# A minibinder against a Bacillales phosphoribosylglycinamide formyltransferase

The binder covers a largely helical surface of this Bacillales protein, where glutamates and arginines lie among leucines and aromatic side chains. The target sequence may represent only one domain.

Target sequence: METERLITTDKGLRLLARIRTICMALPETEEKIDGFGHTSFRVQDKPYVMMGQTGDVANLHLKTDKETQSLLLAREDDAYRMTPYIGRHGWVTAVHADPDADAAVWYELTELITEAYLRTAPKRLRNSFLRS

Starting binder, 64 residues: NAELRALYAELSRLKRLLGFAEAGDDEAVLVAVYGRPGFPTTPEAIRELIAEVEKEIEEAKKRQ

Folding the sequences together gives this model.
Amino acid sequence: METERLITTDKGLRLLARIRTICMALPETEEKIDGFGHTSFRVQDKPYVMMGQTGDVANLHLKTDKETQSLLLAREDDAYRMTPYIGRHGWVTAVHADPDADAAVWYELTELITEAYLRTAPKRLRNSFLRS
Amino acid sequence: NAELRALYAELSRLKRLLGFAEAGDDEAVLVAVYGRPGFPTTPEAIRELIAEVEKEIEEAKKRQ
Repeated sequence: METERLITTDKGLRLLARIRTICMALPETEEKIDGFGHTSFRVQDKPYVMMGQTGDVANLHLKTDKETQSLLLAREDDAYRMTPYIGRHGWVTAVHADPDADAAVWYELTELITEAYLRTAPKRLRNSFLRS
Repeated sequence: NAELRALYAELSRLKRLLGFAEAGDDEAVLVAVYGRPGFPTTPEAIRELIAEVEKEIEEAKKRQ
């Protein structure tokens, strides 16, 4: 078991700041840090994005459904891998997440984060978002 | 290779959209096209876009 802990590197904190900006724009999202230092973004106390640090590398974990997970894991560029321990619940780790990544990467991550939020959010928030 | 990465991301996006459209999951389709007004959502149109992107990927691989 690799130990994930609080993000402390400059690069990791910049990645976290960008992810926070995306998540906190989504209604009723709350940021929580657990007792081990893992950062999660949650709606109705259910996480849809999680982050931590292994060694010097900040990891970005995204909740998906099993079909989406299968497609992302099959990417020929190996941009995603199965998240340890919780991957059986549809989580993937975005290997290409970098604070300095190009716009195409950030567009894709924003889409997947928004989908994760909407999949996790209660129906009223999902309906309100889609009508807005 | 930034070009190939962008093409793989688009292909992945289209395949997810196709799966939702074929399943008749109208809500998931709306989520997947949220930021792209007027984007095609019929399986037939999405399949055509997938074929175009697959062709672009093969052409981009030849330039490597």

All structures and binding changes here come from computation, not from laboratory measurement.

At the outset, the binder's Arg13, Arg16 and Lys61 form salt bridges with the target's Glu111, Glu115 and Glu76, respectively, and its second helix reaches target Leu118, Phe129 and Leu130. Each design is made from, and compared with, the best so far: the incumbent.

## R5Q

R5Q is a predicted loss for binding. In the binder's first helix, Arg5 rests against target His96, whereas glutamine meets Val105. The shorter, neutral side chain may suit this spot less well, and it is dropped.

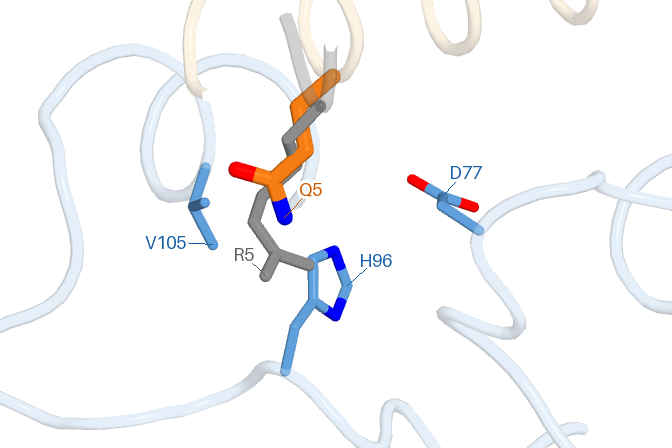
R5Q near target Asp77, His96 and Val105, with the old side chain gray, the new orange and target residues blue. Dashes in these pictures mark polar contacts in a single prediction; only those that persist from model to model count as bonds in the text.

## R16Y and L30R

After R16Y and L30R, the binder is predicted to bind far more loosely, with no reliable placement. Binder Arg16 had touched target Thr68 and Leu71 and paired with Glu115; Leu30 only grazed target Leu130. The lost charge pair is a plausible cause, but the replacements cannot be separated.

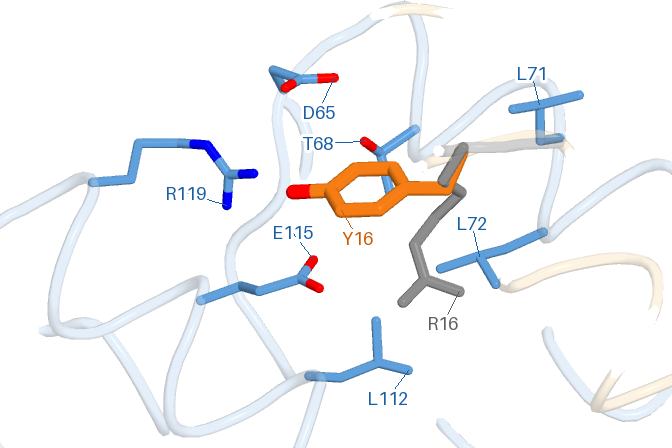
R16Y, overlaid on the incumbent's pose, near target Thr68, Leu71 and Glu115.

## Y34E

Modelled binding moves sharply downward with Y34E, and the binder's position becomes uncertain. Tyr34, in its second helix, had lain against target Phe129. Glutamate puts a charge in place of that ring, probably a poor match for a nonpolar neighbour.

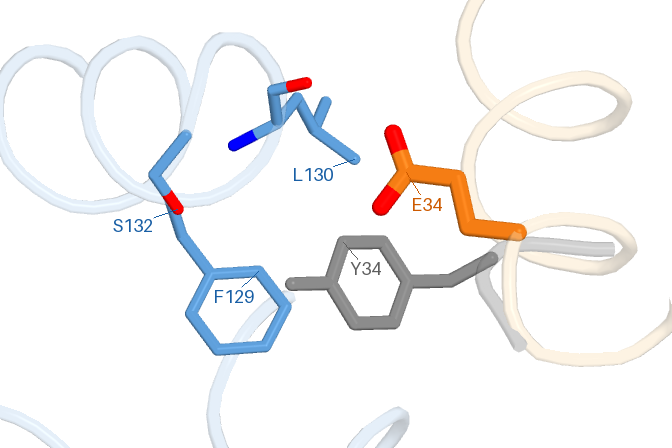
Y34E, overlaid on the incumbent's pose, near target Phe129, Leu130 and Ser132.

## A2P and E52K

The predicted change in binding for A2P with E52K is an increase, and this design becomes the incumbent. Binder position 2 brushes target Asp102 before and after, while position 52, in the third helix, makes no lasting contact. The contacts do not explain the gain.

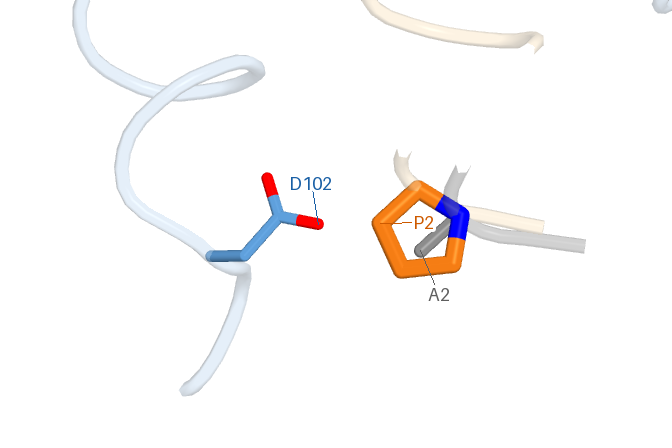
A2P beside target Asp102.

## R13N and K61I

Against the incumbent, R13N with K61I is computed to be far worse, without a dependable binding mode. Neither neutral side chain can preserve the binder's salt bridges, from Arg13 to target Glu111 and from Lys61 to target Glu76. Either loss could be responsible.

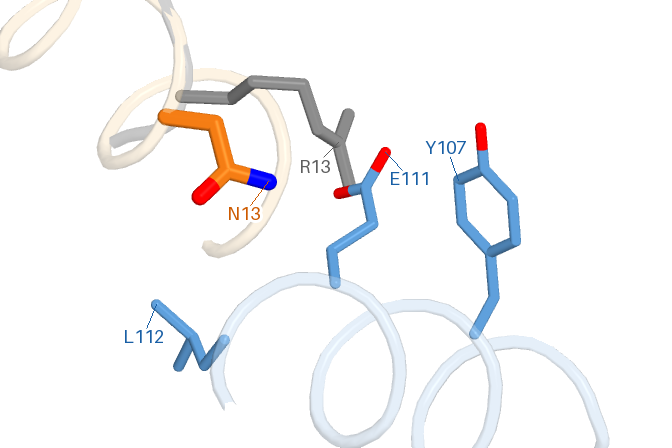
R13N, overlaid on the incumbent's pose, near target Tyr107, Glu111 and Leu112.

## R13W and R16L

R13W with R16L is a large predicted loss, leaving no trustworthy placement. Two arginines on neighbouring turns of the binder's first helix give way to hydrophobic residues. Nonpolar bulk apparently cannot substitute for the charges facing target Glu111 and Glu115.

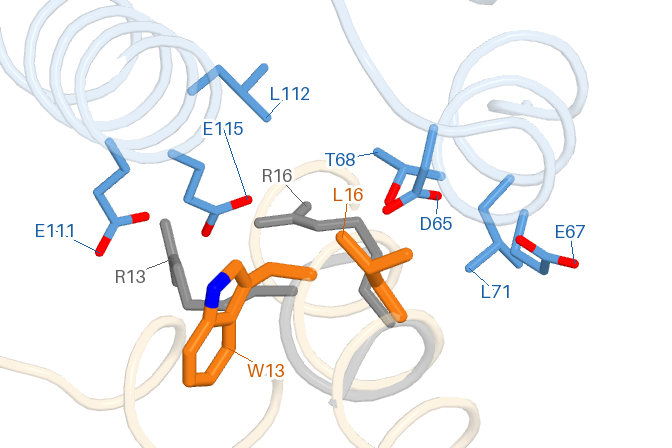
R13W and R16L, overlaid on the incumbent's pose, near target Glu111 and Glu115.

## A6P and A32F

After A6P and A32F, the binder is expected to bind more loosely. Binder position 6 loses its faint contact with target Ala104, and Phe32 merely skims target Glu115, as alanine did. Binder Arg5 also leaves target Val105, which it touches in the incumbent. Proline may distort the first helix, though its effect is not isolated.

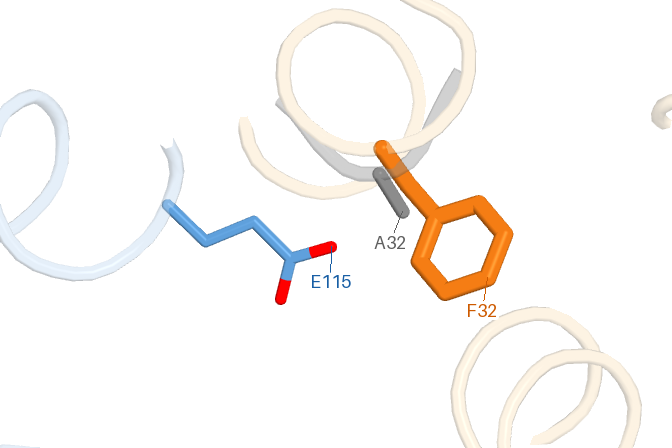
A32F beside target Glu115.

## L30F and Y34D

Modelled binding falls steeply with L30F and Y34D, and no convincing complex emerges. Binder Leu30 had only a marginal contact with target Leu130, while Tyr34 met target Phe129. The result echoes Y34E, suggesting that an acid is unwelcome at position 34, although Phe30 may contribute.

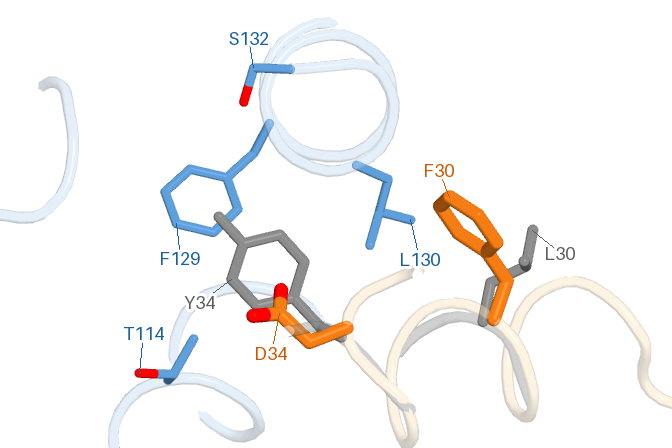
Y34D and L30F, overlaid on the incumbent's pose, near target Thr114, Phe129 and Leu130.

## A21V and G35K

For A21V with G35K, the predicted change is an increase, and both are carried forward. Neither position holds a steady contact with the target, before or after, but binder Arg13 now also leans on target Tyr107. Any benefit seems indirect, perhaps through the shape of the binder's helices.

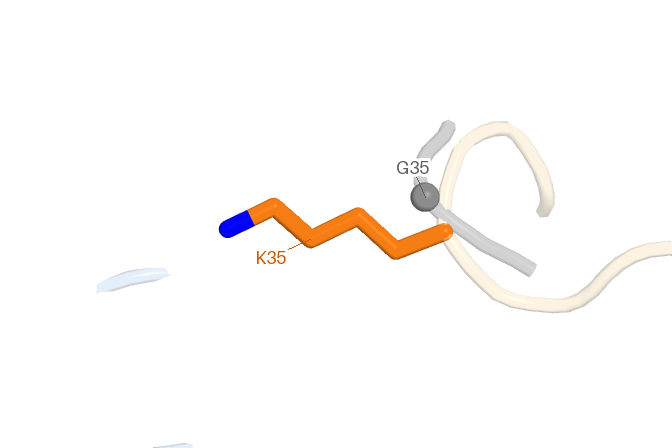
G35K, with no target residue near enough to be drawn.

## R13K

Set beside the incumbent, R13K is computed to be worse. Lysine keeps the salt bridge to target Glu111 but loses Tyr107, and binder Tyr34 loses a contact with target Thr114. Charge alone seems insufficient: arginine's broad, flat guanidinium group may serve an acid and an aromatic neighbour together.

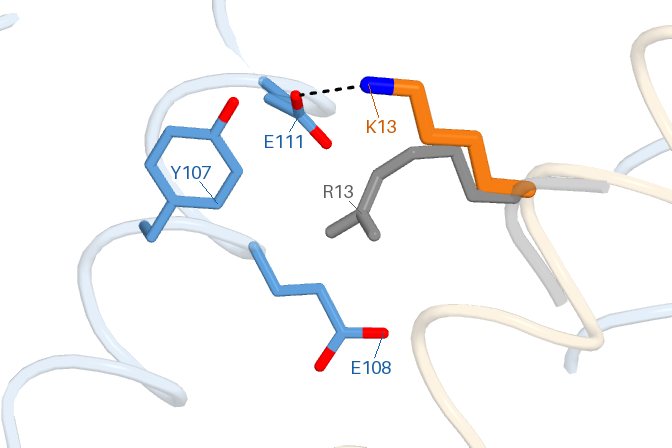
R13K near target Tyr107, Glu108 and Glu111.

## P37A

P37A is a large predicted gain and gives the new incumbent. Neither residue at this second-helix position has a stable target contact, yet the binder shifts. Its Arg16 leaves target Leu71, settles against Leu112 and Glu115, and adds a salt bridge to Glu111. Binder Glu27 parts from target Arg126, and binder Val31 from target Glu115. Proline constrains the backbone, so removing it may let the helix adopt a better-fitting shape.

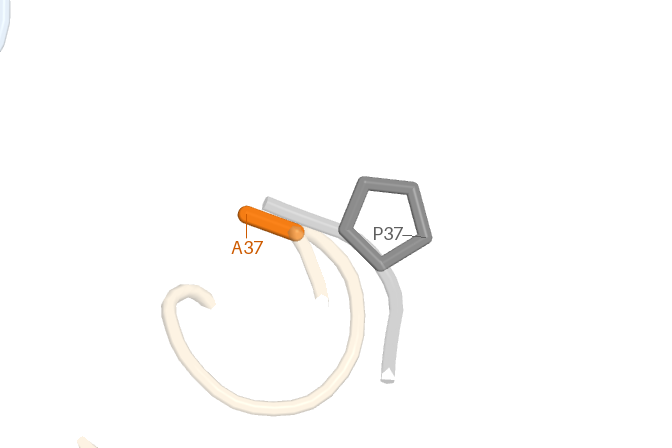
P37A, with the old binder overlaid on the new pose and no target residue near enough to be drawn.

## R5T and L30Y

After R5T and L30Y, the binder is expected to bind much as before, so the incumbent stays. Binder Thr5 only brushes target Arg75 and Val105, where arginine rested on Val105. In the shifted pose, binder Leu30 touches target Glu115, Leu118 and Arg119; tyrosine keeps the first two and hydrogen-bonds to the Arg119 backbone. Binder Glu27 loses its salt bridge to target Arg119, and binder Ala32 leaves target Leu130, so gains and losses may cancel.

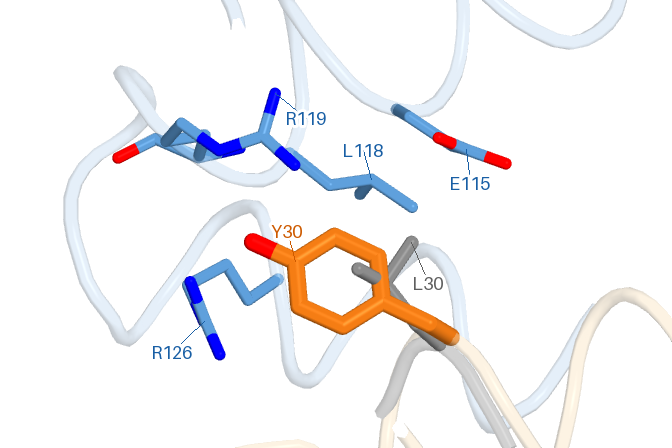
L30Y near target Glu115, Leu118 and Arg119.

## R5M and R16S

Modelled binding moves far downward with R5M and R16S, and the binder cannot be placed with assurance. Its Arg5 had touched target Val105, while Arg16 bridged target Glu111 and Glu115. Serine has neither the reach nor the charge for that role, making it the likelier, though unproven, cause.

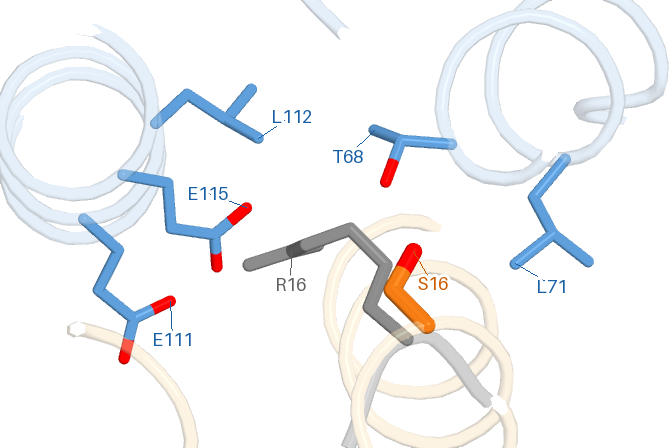
R16S, overlaid on the incumbent's pose, near target Glu111, Leu112 and Glu115.

## R5Y and K15N

The predicted change for R5Y with K15N is essentially none, and neither is kept. Binder Tyr5 retains target Val105, adds His96 and Ala104, and hydrogen-bonds to Tyr80 and Glu108. Binder Asn15 touches target Leu71, as lysine did. Elsewhere, binder Pro2 settles against target Asp102 and binder Arg36 loses its packing with target Leu130. A richer local network need not improve the whole interface.

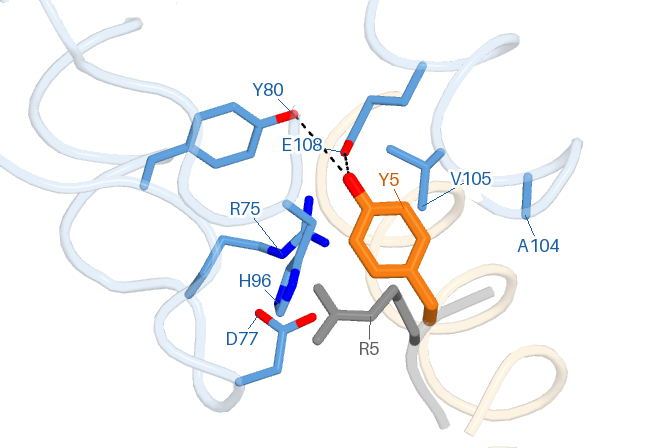
R5Y near target Tyr80, His96, Val105 and Glu108.

## S12A

Relative to the incumbent, S12A is computed to be about equivalent and is not retained. Binder Ser12 lightly touches target Leu72, Arg75 and Glu108; alanine reaches only the first two. Contacts from binder Tyr8 to target Arg75 and binder Glu27 to target Arg119 also lapse. The serine hydroxyl appears dispensable.

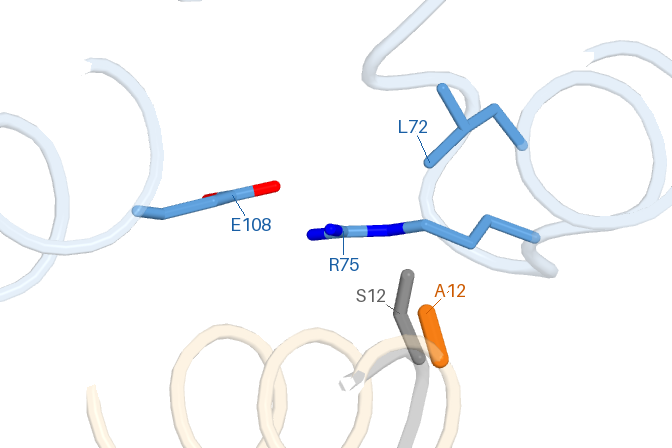
S12A near target Leu72, Arg75 and Glu108.

## V33P

V33P is predicted to be roughly binding-neutral, and the incumbent stands. Proline, also small and nonpolar, takes over the binder's contact with target Phe129. Binder Ala32 and Arg36 lose their packing with target Leu130, and binder Glu27 its bridge to target Arg119, at little apparent cost.

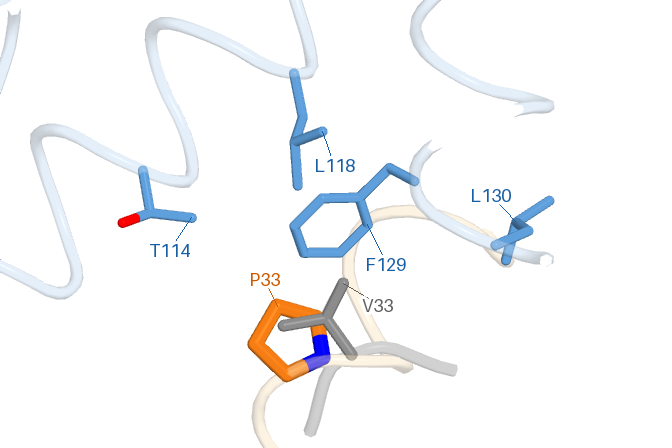
V33P near target Leu118, Phe129 and Leu130.

## R16A and V29Y

After R16A and V29Y, the binder is predicted to bind far more loosely, in a different pose. Its Ala16 holds no lasting contact, forfeiting the bridges to target Glu111 and Glu115. Binder Val29 sat against target Leu118, Arg126 and Leu130; tyrosine instead meets target Thr3, Phe36, His38 and the Glu4 backbone. Lost charge, added bulk or both may displace the binder.

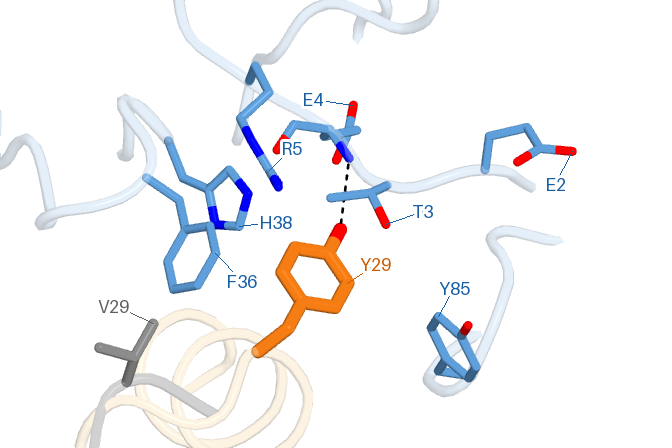
V29Y near target Thr3, Glu4, Phe36 and His38, with the old binder overlaid on the new pose.

## The resulting binder

The best design carries A2P, A21V, G35K, P37A and E52K. It has a confidently modelled interface and is predicted to bind far better than the starting binder.

Final sequence: NPELRALYAELSRLKRLLGFVEAGDDEAVLVAVYKRAGFPTTPEAIRELIAKVEKEIEEAKKRQ

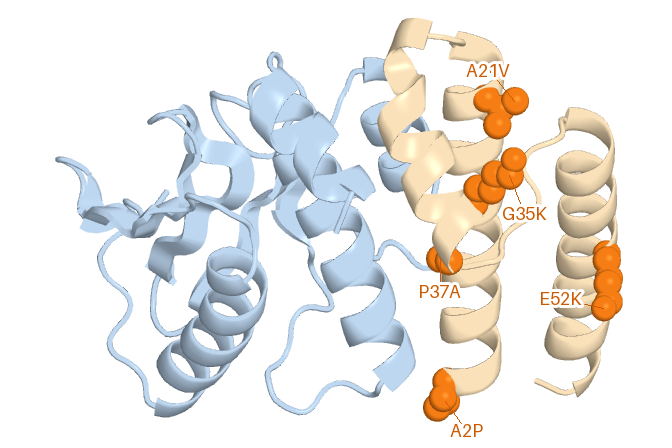
The final complex, with the target pale blue, the binder pale orange and side chains that differ from the start as orange spheres.

## What this target asks of a binder

The predictions favor arginines at binder positions 13 and 16, facing target Glu111 and Glu115. Even lysine falls short at 13, and every design lacking Arg16 fares far worse, though always with a second replacement. They also favor tyrosine over an acid at binder position 34, which finally lies against target Glu111 and hydrogen-bonds to Glu115.

Around this core, the binder's nonpolar Val29, Leu30 and Val33 cover target Leu118, Phe129 and Leu130, while its Tyr8 and Lys61 engage target Glu76. Binder positions 5, 12, 15, 30 and 33 accept some variation, though glutamine at 5 is a predicted loss in the starting design.

The replacements that help make little or no direct contact, so the predictions favor keeping the contacting side chains and adjusting the scaffold behind them. Above all, they favor alanine over proline at binder position 37, and avoiding acids at 34 or the loss of either central arginine.